# Binder design against a VOC domain-containing protein

The target was a VOC domain-containing protein from Actinomycetes.

Target sequence: MTPNPGEARPELVVNDIAAVVATGRFDEALAWYGCIFGREPDLRPVAGVAEWQLTATAWLQLITDEARAGRTAVRFGVTDLADTRAALAGRGLIAAAEPRVIADLVAVLEITDPDGNEVSFVQELT

Starting minibinder: MSEEKRERFERVRKRVHELADEYEENGGKLILEVDMEDPEDAEAVEKIFRWVRKAKIAAEEAGVEMTVEDVKNALEELLKVYEEELQ

The two are predicted to dock like this:
Amino acid sequence: MTPNPGEARPELVVNDIAAVVATGRFDEALAWYGCIFGREPDLRPVAGVAEWQLTATAWLQLITDEARAGRTAVRFGVTDLADTRAALAGRGLIAAAEPRVIADLVAVLEITDPDGNEVSFVQELT
Amino acid sequence: MSEEKRERFERVRKRVHELADEYEENGGKLILEVDMEDPEDAEAVEKIFRWVRKAKIAAEEAGVEMTVEDVKNALEELLKVYEEELQ
């Protein structure tokens, strides 16, 4: 029997999201992300795991996982990249990185965490 | 915090504590029936338990099993987060 061609598939329902960041240097990464966010984690469920609630439905999970360390990536949307850059520089988290502007649509600042994971910040220009 | 928001927090906190006690008594099996009349209260409780389950997954990925004590401590911290959101 052939499926009805006009029948739509149900949409995936997603309630929330967690960005998973892997580290082999948990104490160093914990301090680094604490400085990035300007606060202590909201949750430390066990040794080797720390979590920050970034929005009502989005969390970052810093997880001890040597196999994936250095191979994760996260991108944060920010309102004012210049302020973000100034804050990160004032906290000693930036080595001279400069924002890039792409097609006059976005500005992107790219850095790396202690394990070499990619971390970027994006501002929409219009 | 307004009196209405404080009353909401207390209802959610009470329910979370009841479910945490059931979790401990059932040998660490989370029961998902929130069973509250106010839909916003039920959603708040469900959100808190969704984050505990995510924390359990993160712990497993880190090679550590969350104990019943770890779960109860996480629920208290998530209640603090919820209380701040009500502000």
């Amino acid at each position: 029997m052939t499926p009805n061609p006009g029948e739509a598939r149900p949409e995936l329902v997603v309630n929330d999201i967690a960005a998973v960041v892997a580290t082999g240097r948990f104490d160093e990464a914990l301090a680094w992300y604490g400085c990035i966010f300007g606060r202590e984690p909201d949750l430390r469920p066990v040794a080797g795991v720390a979590e920050w609630q970034l929005t009502a439905t989005a969390w970052l999970q810093l997880i001890t996982d040597e196999a994936r360390a250095g191979r994760t990536a996260v991108r944060f949307g920010v309102t004012d990249l210049a302020d973000t850059r100034a804050a990160l520089a004032g906290r000693g988290l930036i080595a001279a990185a400069e924002p890039r502007v792409i097609a006059d649509l976005v500005a992107v600042l790219e850095i790396t965490d202690p394990d070499g994971n990619e971390v970027s910040f994006v501002q929409e220009l219009t | 915090m307004s009196e209405e928001k404080r009353e909401r927090f207390e209802r959610v906190r009470k329910r979370v504590h009841e479910l945490a006690d059931e979790y401990e008594e059932n040998g660490g099996k989370l029961i998902l029936e929130v069973d509250m009349e106010d839909p916003e209260d039920a959603e708040a409780v469900e959100k808190i338990f969704r984050w505990v389950r995510k924390a359990k997954i993160a712990a497993e990925e880190a090679g550590v099993e969350m104990t019943v004590e770890d779960v109860k401590n996480a629920l208290e911290e998530l209640l603090k987060v919820y209380e701040e959101e009500l502000q």

All structures and binding outcomes described here were computed, not measured in experiments.

## 1. Ala55Lys + Ala62Glu

Two alanines on binder helix 2 became charged: Ala55 had rested on target Pro45, and Ala62 on target Thr64. The design was inferior by the score, so the start remained the working design. No reliable bound pose emerged. Long, charged side chains may not fit here, though either mutation could have been responsible.

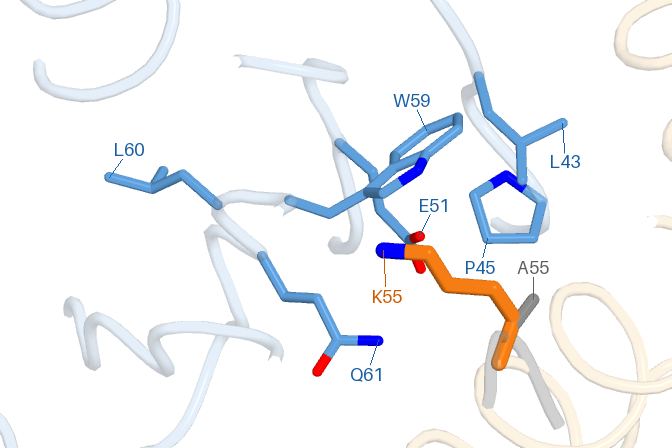
Ala55Lys, overlaid on the earlier pose, with the old side chain gray, the new one orange and target residues including Leu43, Pro45 and Glu51 blue. Throughout, dashed lines are the polar contacts of just the one model drawn; a bond that most other predictions lack is treated as absent in the text.

## 2. Glu84Arg

Glu84, on binder helix 3, had no stable contact with the target. With arginine there, the modelled interface improved greatly, and this became the working design. Arg84 formed a salt bridge with target Asp42 and a hydrogen bond to Gln53, while binder Val81 settled against target Asp42 and Trp59. These gains apparently outweighed the nearby positive charge of target Arg39.

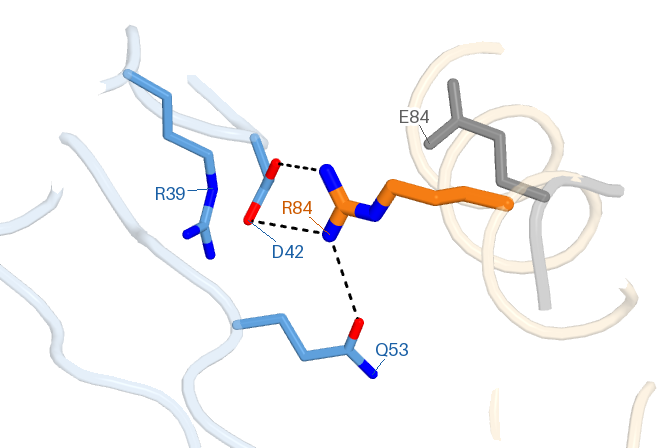
Glu84Arg with target Arg39, Asp42 and Gln53.

## 3. Trp51Tyr + Ala74Phe

Binder Trp51 on helix 2 lay against target Asp16, Ala18 and Trp59, and Ala74 on helix 3 grazed target Leu43. The pair was predicted to weaken binding and was dropped. Tyr51 hydrogen-bonded to target Asp16 and Trp59, and Phe74 covered target Leu43 and Pro45. Despite further new contacts, binder Lys47, Arg50 and Lys54 each lost a polar interaction, suggesting an unfavorable shift of helix 2.

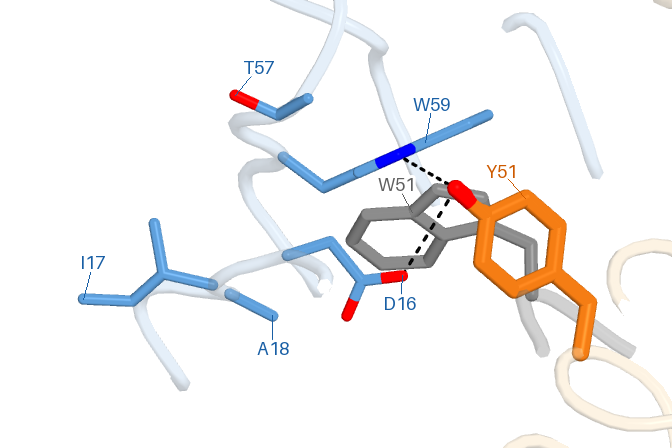
Trp51Tyr near target Asp16, Ala18 and Trp59.

## 4. Ala62Tyr + Val64Met

Binder Ala62 lightly touched target Gly48, Val49, Ile63 and Thr64, while Val64, in the following loop, leaned on target Val46. The modelled interface deteriorated sharply, and neither mutation was kept. The binder could not be placed with confidence, so crowding near the end of helix 2 is only a plausible explanation.

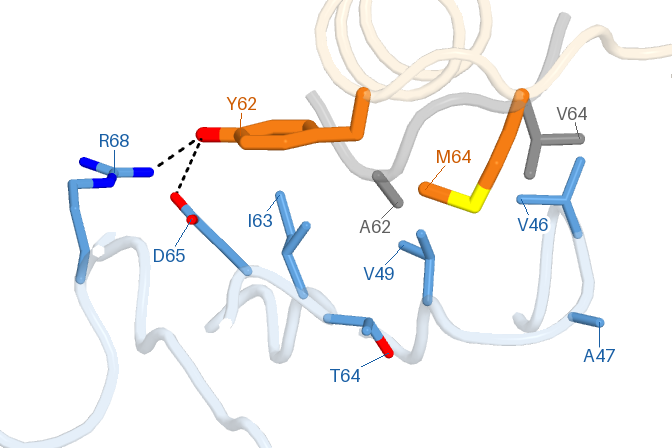
Ala62Tyr + Val64Met with target residues including Val46, Val49, Ile63 and Thr64.

## 5. Arg84His

Histidine replaced the binder arginine that engaged target Asp42 and Gln53. This was predicted to destabilize the complex greatly, so Arg84 stayed. His84 found no lasting partner. Shorter and mostly uncharged at neutral pH, histidine probably lacked both the reach and the charge for the salt bridge.

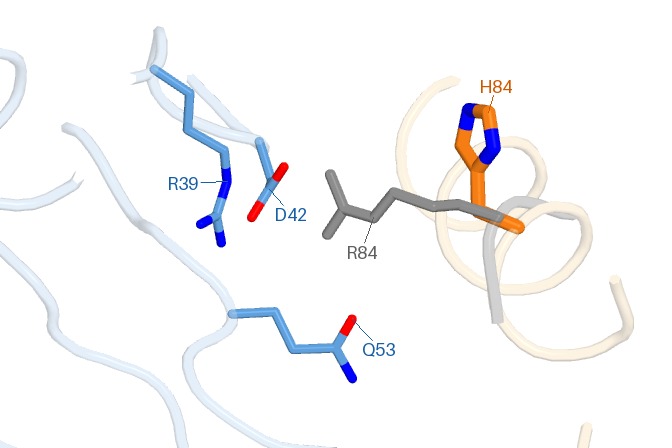
Arg84His beside target Arg39, Asp42 and Gln53.

## 6. Lys47Arg + Glu77Gln

Lys47 on binder helix 2 hydrogen-bonded to the backbone of target Ala56, and Glu77 on helix 3 lay against target Leu43. Superior by the score, the double mutant became the working design. Gln77 still met Leu43 and added a hydrogen bond to the backbone of target Arg44, whereas Arg47 only brushed Ala56 in this model. Binder Leu78 also reached Leu43, and Trp51 left target Ala18. The new hydrogen bond may have helped, but neither mutation was tested alone.

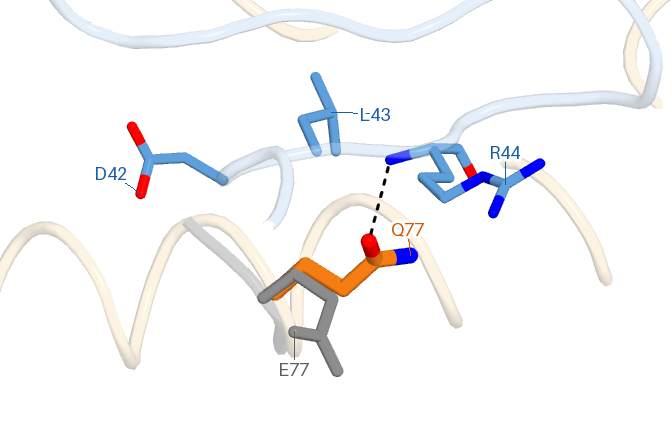
Glu77Gln with target Asp42, Leu43 and Arg44.

## 7. Lys54Trp + Glu61Trp

On binder helix 2, Lys54 and Glu61 formed salt bridges with target Asp16 and Arg68, respectively; Lys54 also had a backbone hydrogen bond with target Gln61. Predicted binding was essentially unchanged, and the working design stood. Trp54 kept the backbone bond and covered target Asp16, Ile17 and Ala18, while Trp61 lay across target Val20, Ile63 and Arg68. Broader packing may have offset the lost salt bridges.

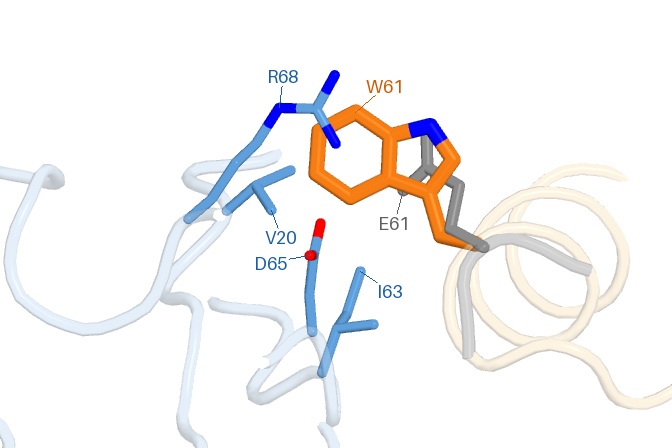
Glu61Trp among target Val20, Ile63, Asp65 and Arg68.

## 8. Met66Glu

Met66, in the binder loop, rested on target Pro45. Glutamate was predicted to weaken binding and was not retained. Glu66 touched target Val46 instead, and added packing elsewhere did not compensate. A carboxylate is costly to strip of water, which probably made it a poor match for this nonpolar patch.

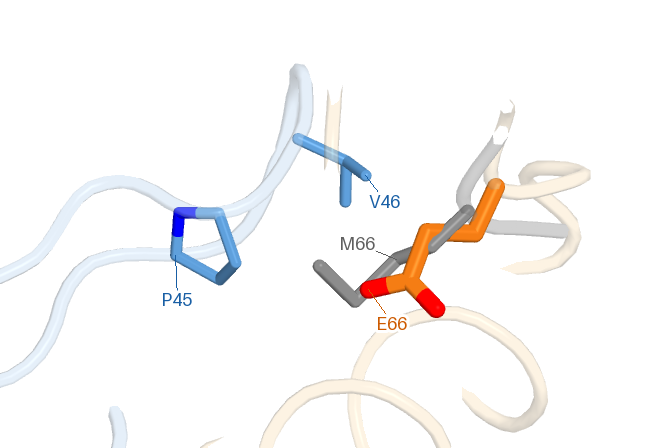
Met66Glu beside target Pro45 and Val46.

## 9. Lys54Ser

Serine replaced binder Lys54, which had a salt bridge with target Asp16 and a backbone hydrogen bond with target Gln61. The modelled interface improved, and Ser54 joined the working design. It lost the salt bridge but kept the backbone bond and added another hydrogen bond to Gln61. A short hydroxyl side chain may make its contact at less cost than a flexible lysine.

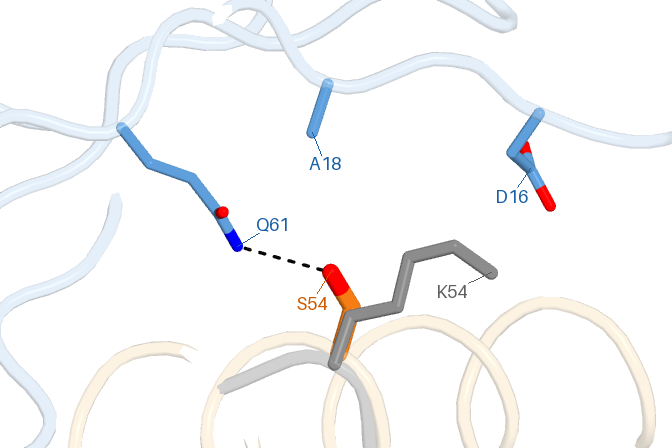
Lys54Ser with target Asp16, Ala18 and Gln61.

## 10. Arg47Val

In the current working design, binder Arg47 hydrogen-bonded to the backbone of target Ala56. The valine design was far inferior by the score and was set aside. Val47 made no persistent contact, although binder Met66 and Asp70 gained packing against target Val46. Reaching Ala56 seems to require a long hydrogen-bond donor, such as lysine or arginine.

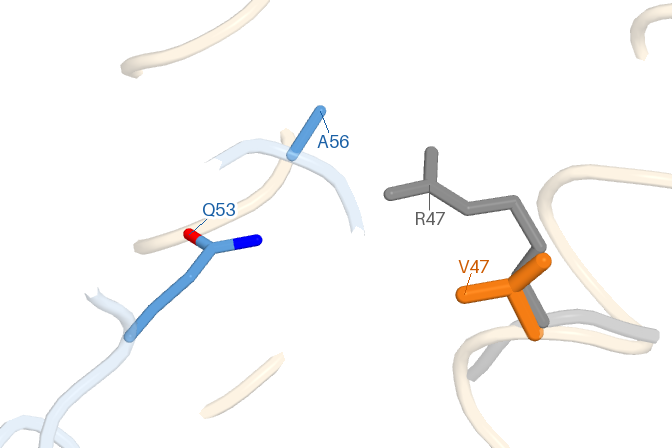
Arg47Val near target Gln53 and Ala56.

## 11. Ser54Ala + Val81Met

Binder Ser54 hydrogen-bonded to target Gln61, and Val81 on helix 3 sat against target Trp59. Together the mutations were predicted to destabilize the complex, and both were discarded. Ala54 retained only the backbone bond. Met81 spread over target Asp42, Gln53 and Trp59, while binder Arg84 and Arg47 lost their hydrogen bonds to the target. The missing hydroxyl, interference with Arg84, or both could explain the result.

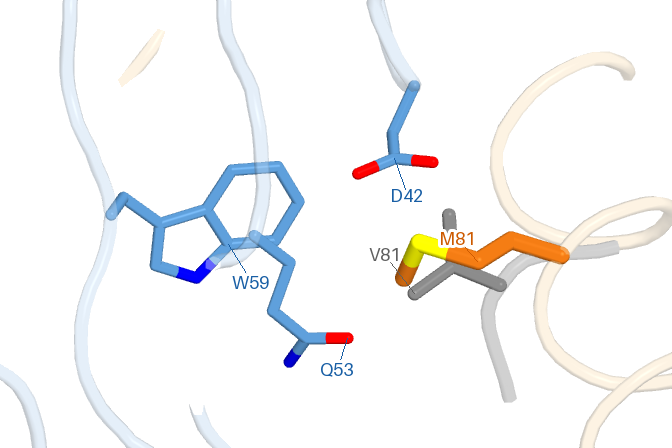
Val81Met with target Asp42, Gln53 and Trp59.

## 12. Ala62Trp

Binder Ala62 made only glancing contact with target Gly48, Val49, Ile63 and Thr64. Tryptophan was predicted to weaken binding greatly, so alanine stayed. Trp62 nevertheless packed against target Gly48, Val49 and Thr64 and hydrogen-bonded to the backbone of target Ala47. These contacts do not explain the loss, although every design that enlarged position 62 fared poorly, suggesting limited room.

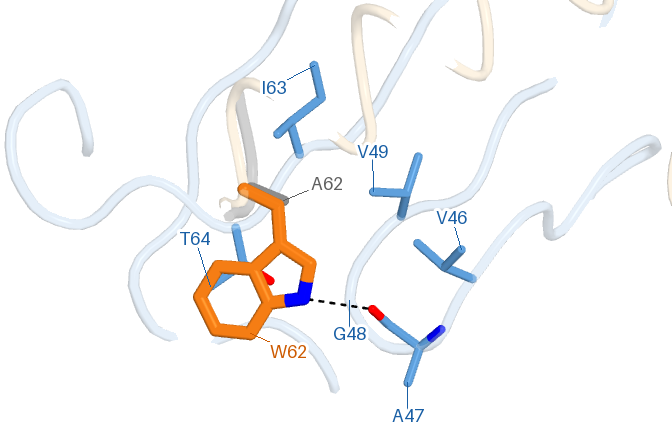
Ala62Trp among target Ala47, Gly48, Val49 and Thr64.

## 13. Ala55Leu + Gln77Gly

Binder Ala55 touched target Pro45, while Gln77 engaged target Leu43 and the Arg44 backbone. The modelled interface deteriorated severely, and the pair was dropped. Leu55 reached target Leu43, Pro45 and Glu51, but Gly77 lost the hydrogen bond and scarcely met Leu43. Binder Trp51 gained contacts as Ser54 lost its backbone bond with target Gln61. Leucine may have displaced helix 2, and glycine may have loosened helix 3.

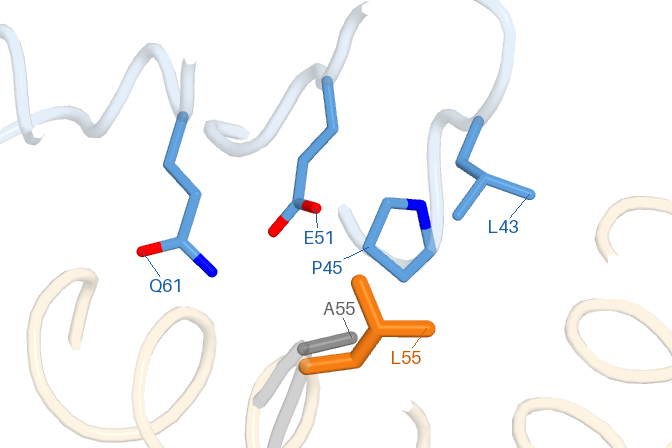
Ala55Leu with target Leu43, Pro45, Glu51 and Gln61.

## 14. Arg50Val + Val81Arg

Arg50 on binder helix 2 lay against target Asn15 and paired with Asp16; binder Val81 touched target Trp59. By the score, this design was far inferior and was not kept. Val50 hardly reached Asp16. Arg81 contacted target Asp42 and hydrogen-bonded to Gln53, near the like charge of Arg39, while binder Arg84 and Glu85 lost their bonds to Gln53. Both the lost salt bridge and competition for Gln53 could have contributed.

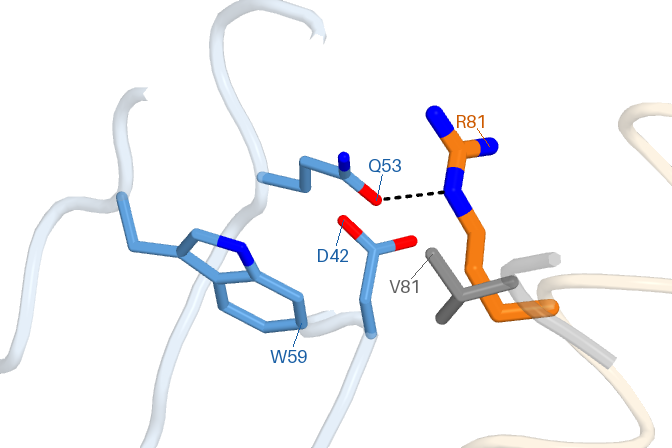
Val81Arg near target Asp42, Gln53 and Trp59.

## 15. Arg50Asn + Arg84Ser

Short, neutral residues replaced binder Arg50 and Arg84, the salt-bridge partners of target Asp16 and Asp42. The change was predicted to destabilize the complex greatly, and both arginines stayed. Neither Asn50 nor Ser84 held a consistent contact. Given design 5, losing Arg84 might have been enough, so the share due to Arg50 remained uncertain.

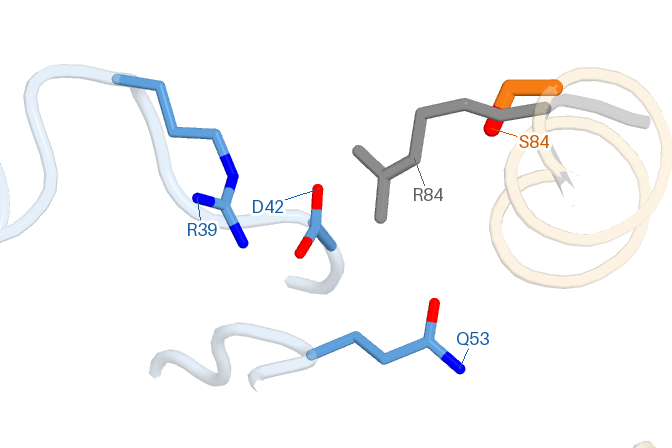
Arg84Ser with target Arg39, Asp42 and Gln53.

## 16. Trp51Lys

Binder Trp51 now hydrogen-bonded to target Asp16 and rested on Trp59. The lysine design was about equal by the score, and the working design kept tryptophan. Lys51 lay along target Leu43 and Trp59 and formed a salt bridge with target Glu51. Its hydrocarbon stem and charged tip apparently made up for the missing ring.

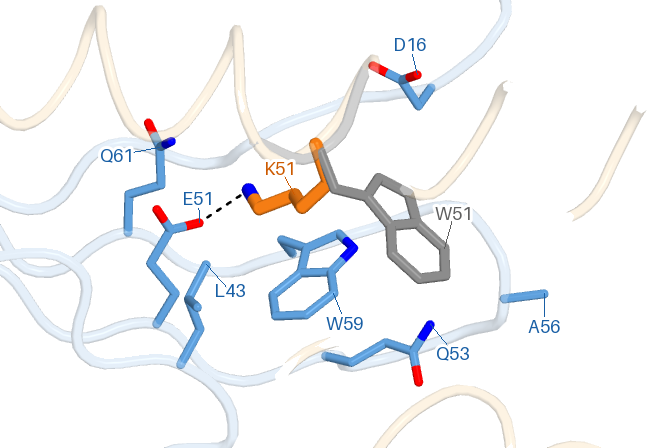
Trp51Lys among target Asp16, Leu43, Glu51 and Trp59.

## 17. Ala59Met

Ala59 on binder helix 2 sat against target Val46. Methionine was predicted to weaken binding greatly and was not adopted. With no dependable pose, there were no new contacts to interpret. The helix may approach this target loop too closely to accommodate a longer side chain.

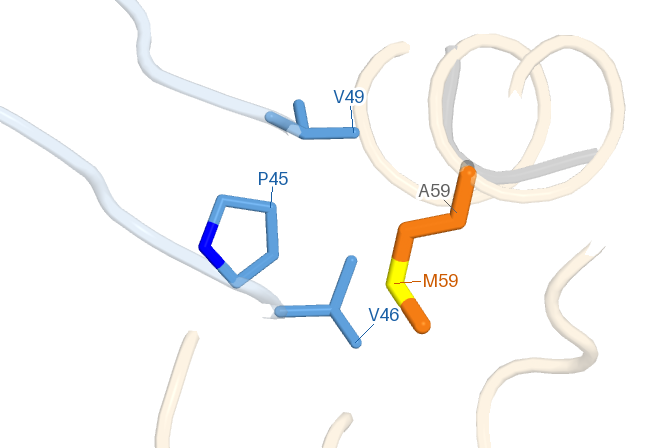
Ala59Met with target Pro45, Val46 and Val49.

## What the predictions favor

Design 9 was the best overall and far superior to the start by the score. It carried Lys47Arg + Lys54Ser + Glu77Gln + Glu84Arg, and its interface was predicted with confidence.

Final sequence: MSEEKRERFERVRKRVHELADEYEENGGKLILEVDMEDPEDAEAVERIFRWVRSAKIAAEEAGVEMTVEDVKNALEQLLKVYERELQ

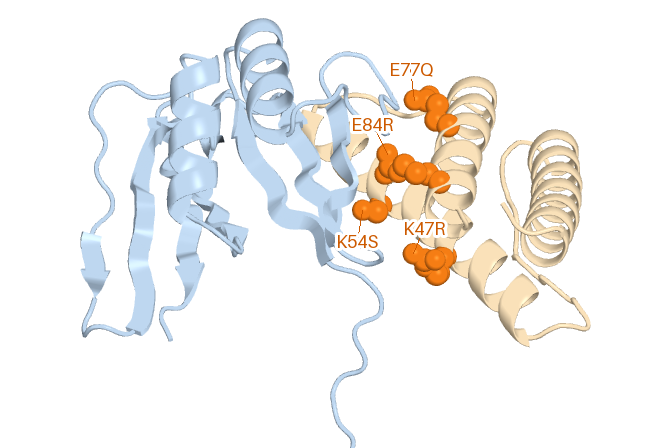
The final complex, with the target pale blue, the binder pale orange and side chains that differ from the start as orange spheres.

The predictions favor arginine at binder position 84, reaching target Asp42 and Gln53, a long donor at 47 for the target Ala56 backbone, and serine at 54 for target Gln61. Single mutations support each of these. Binder Gln77, facing the target Arg44 backbone, and Arg50, facing target Asp16, also appear useful, but were changed only in pairs.

Nonpolar binder residues complete the modelled interface: Val64 and Met66 against target Val46 and Pro45, and Leu78 and Val81 against target Trp59. Binder position 51 accepted either tryptophan or lysine, each combining packing with a polar contact.

The predictions argue against enlarging binder Ala59, Ala62 and probably Ala55, placing a negative charge at 66, or shortening the side chains at 47 and 84. Long residues at 81 also look risky, since both designs carrying one lost the bond between binder Arg84 and target Gln53.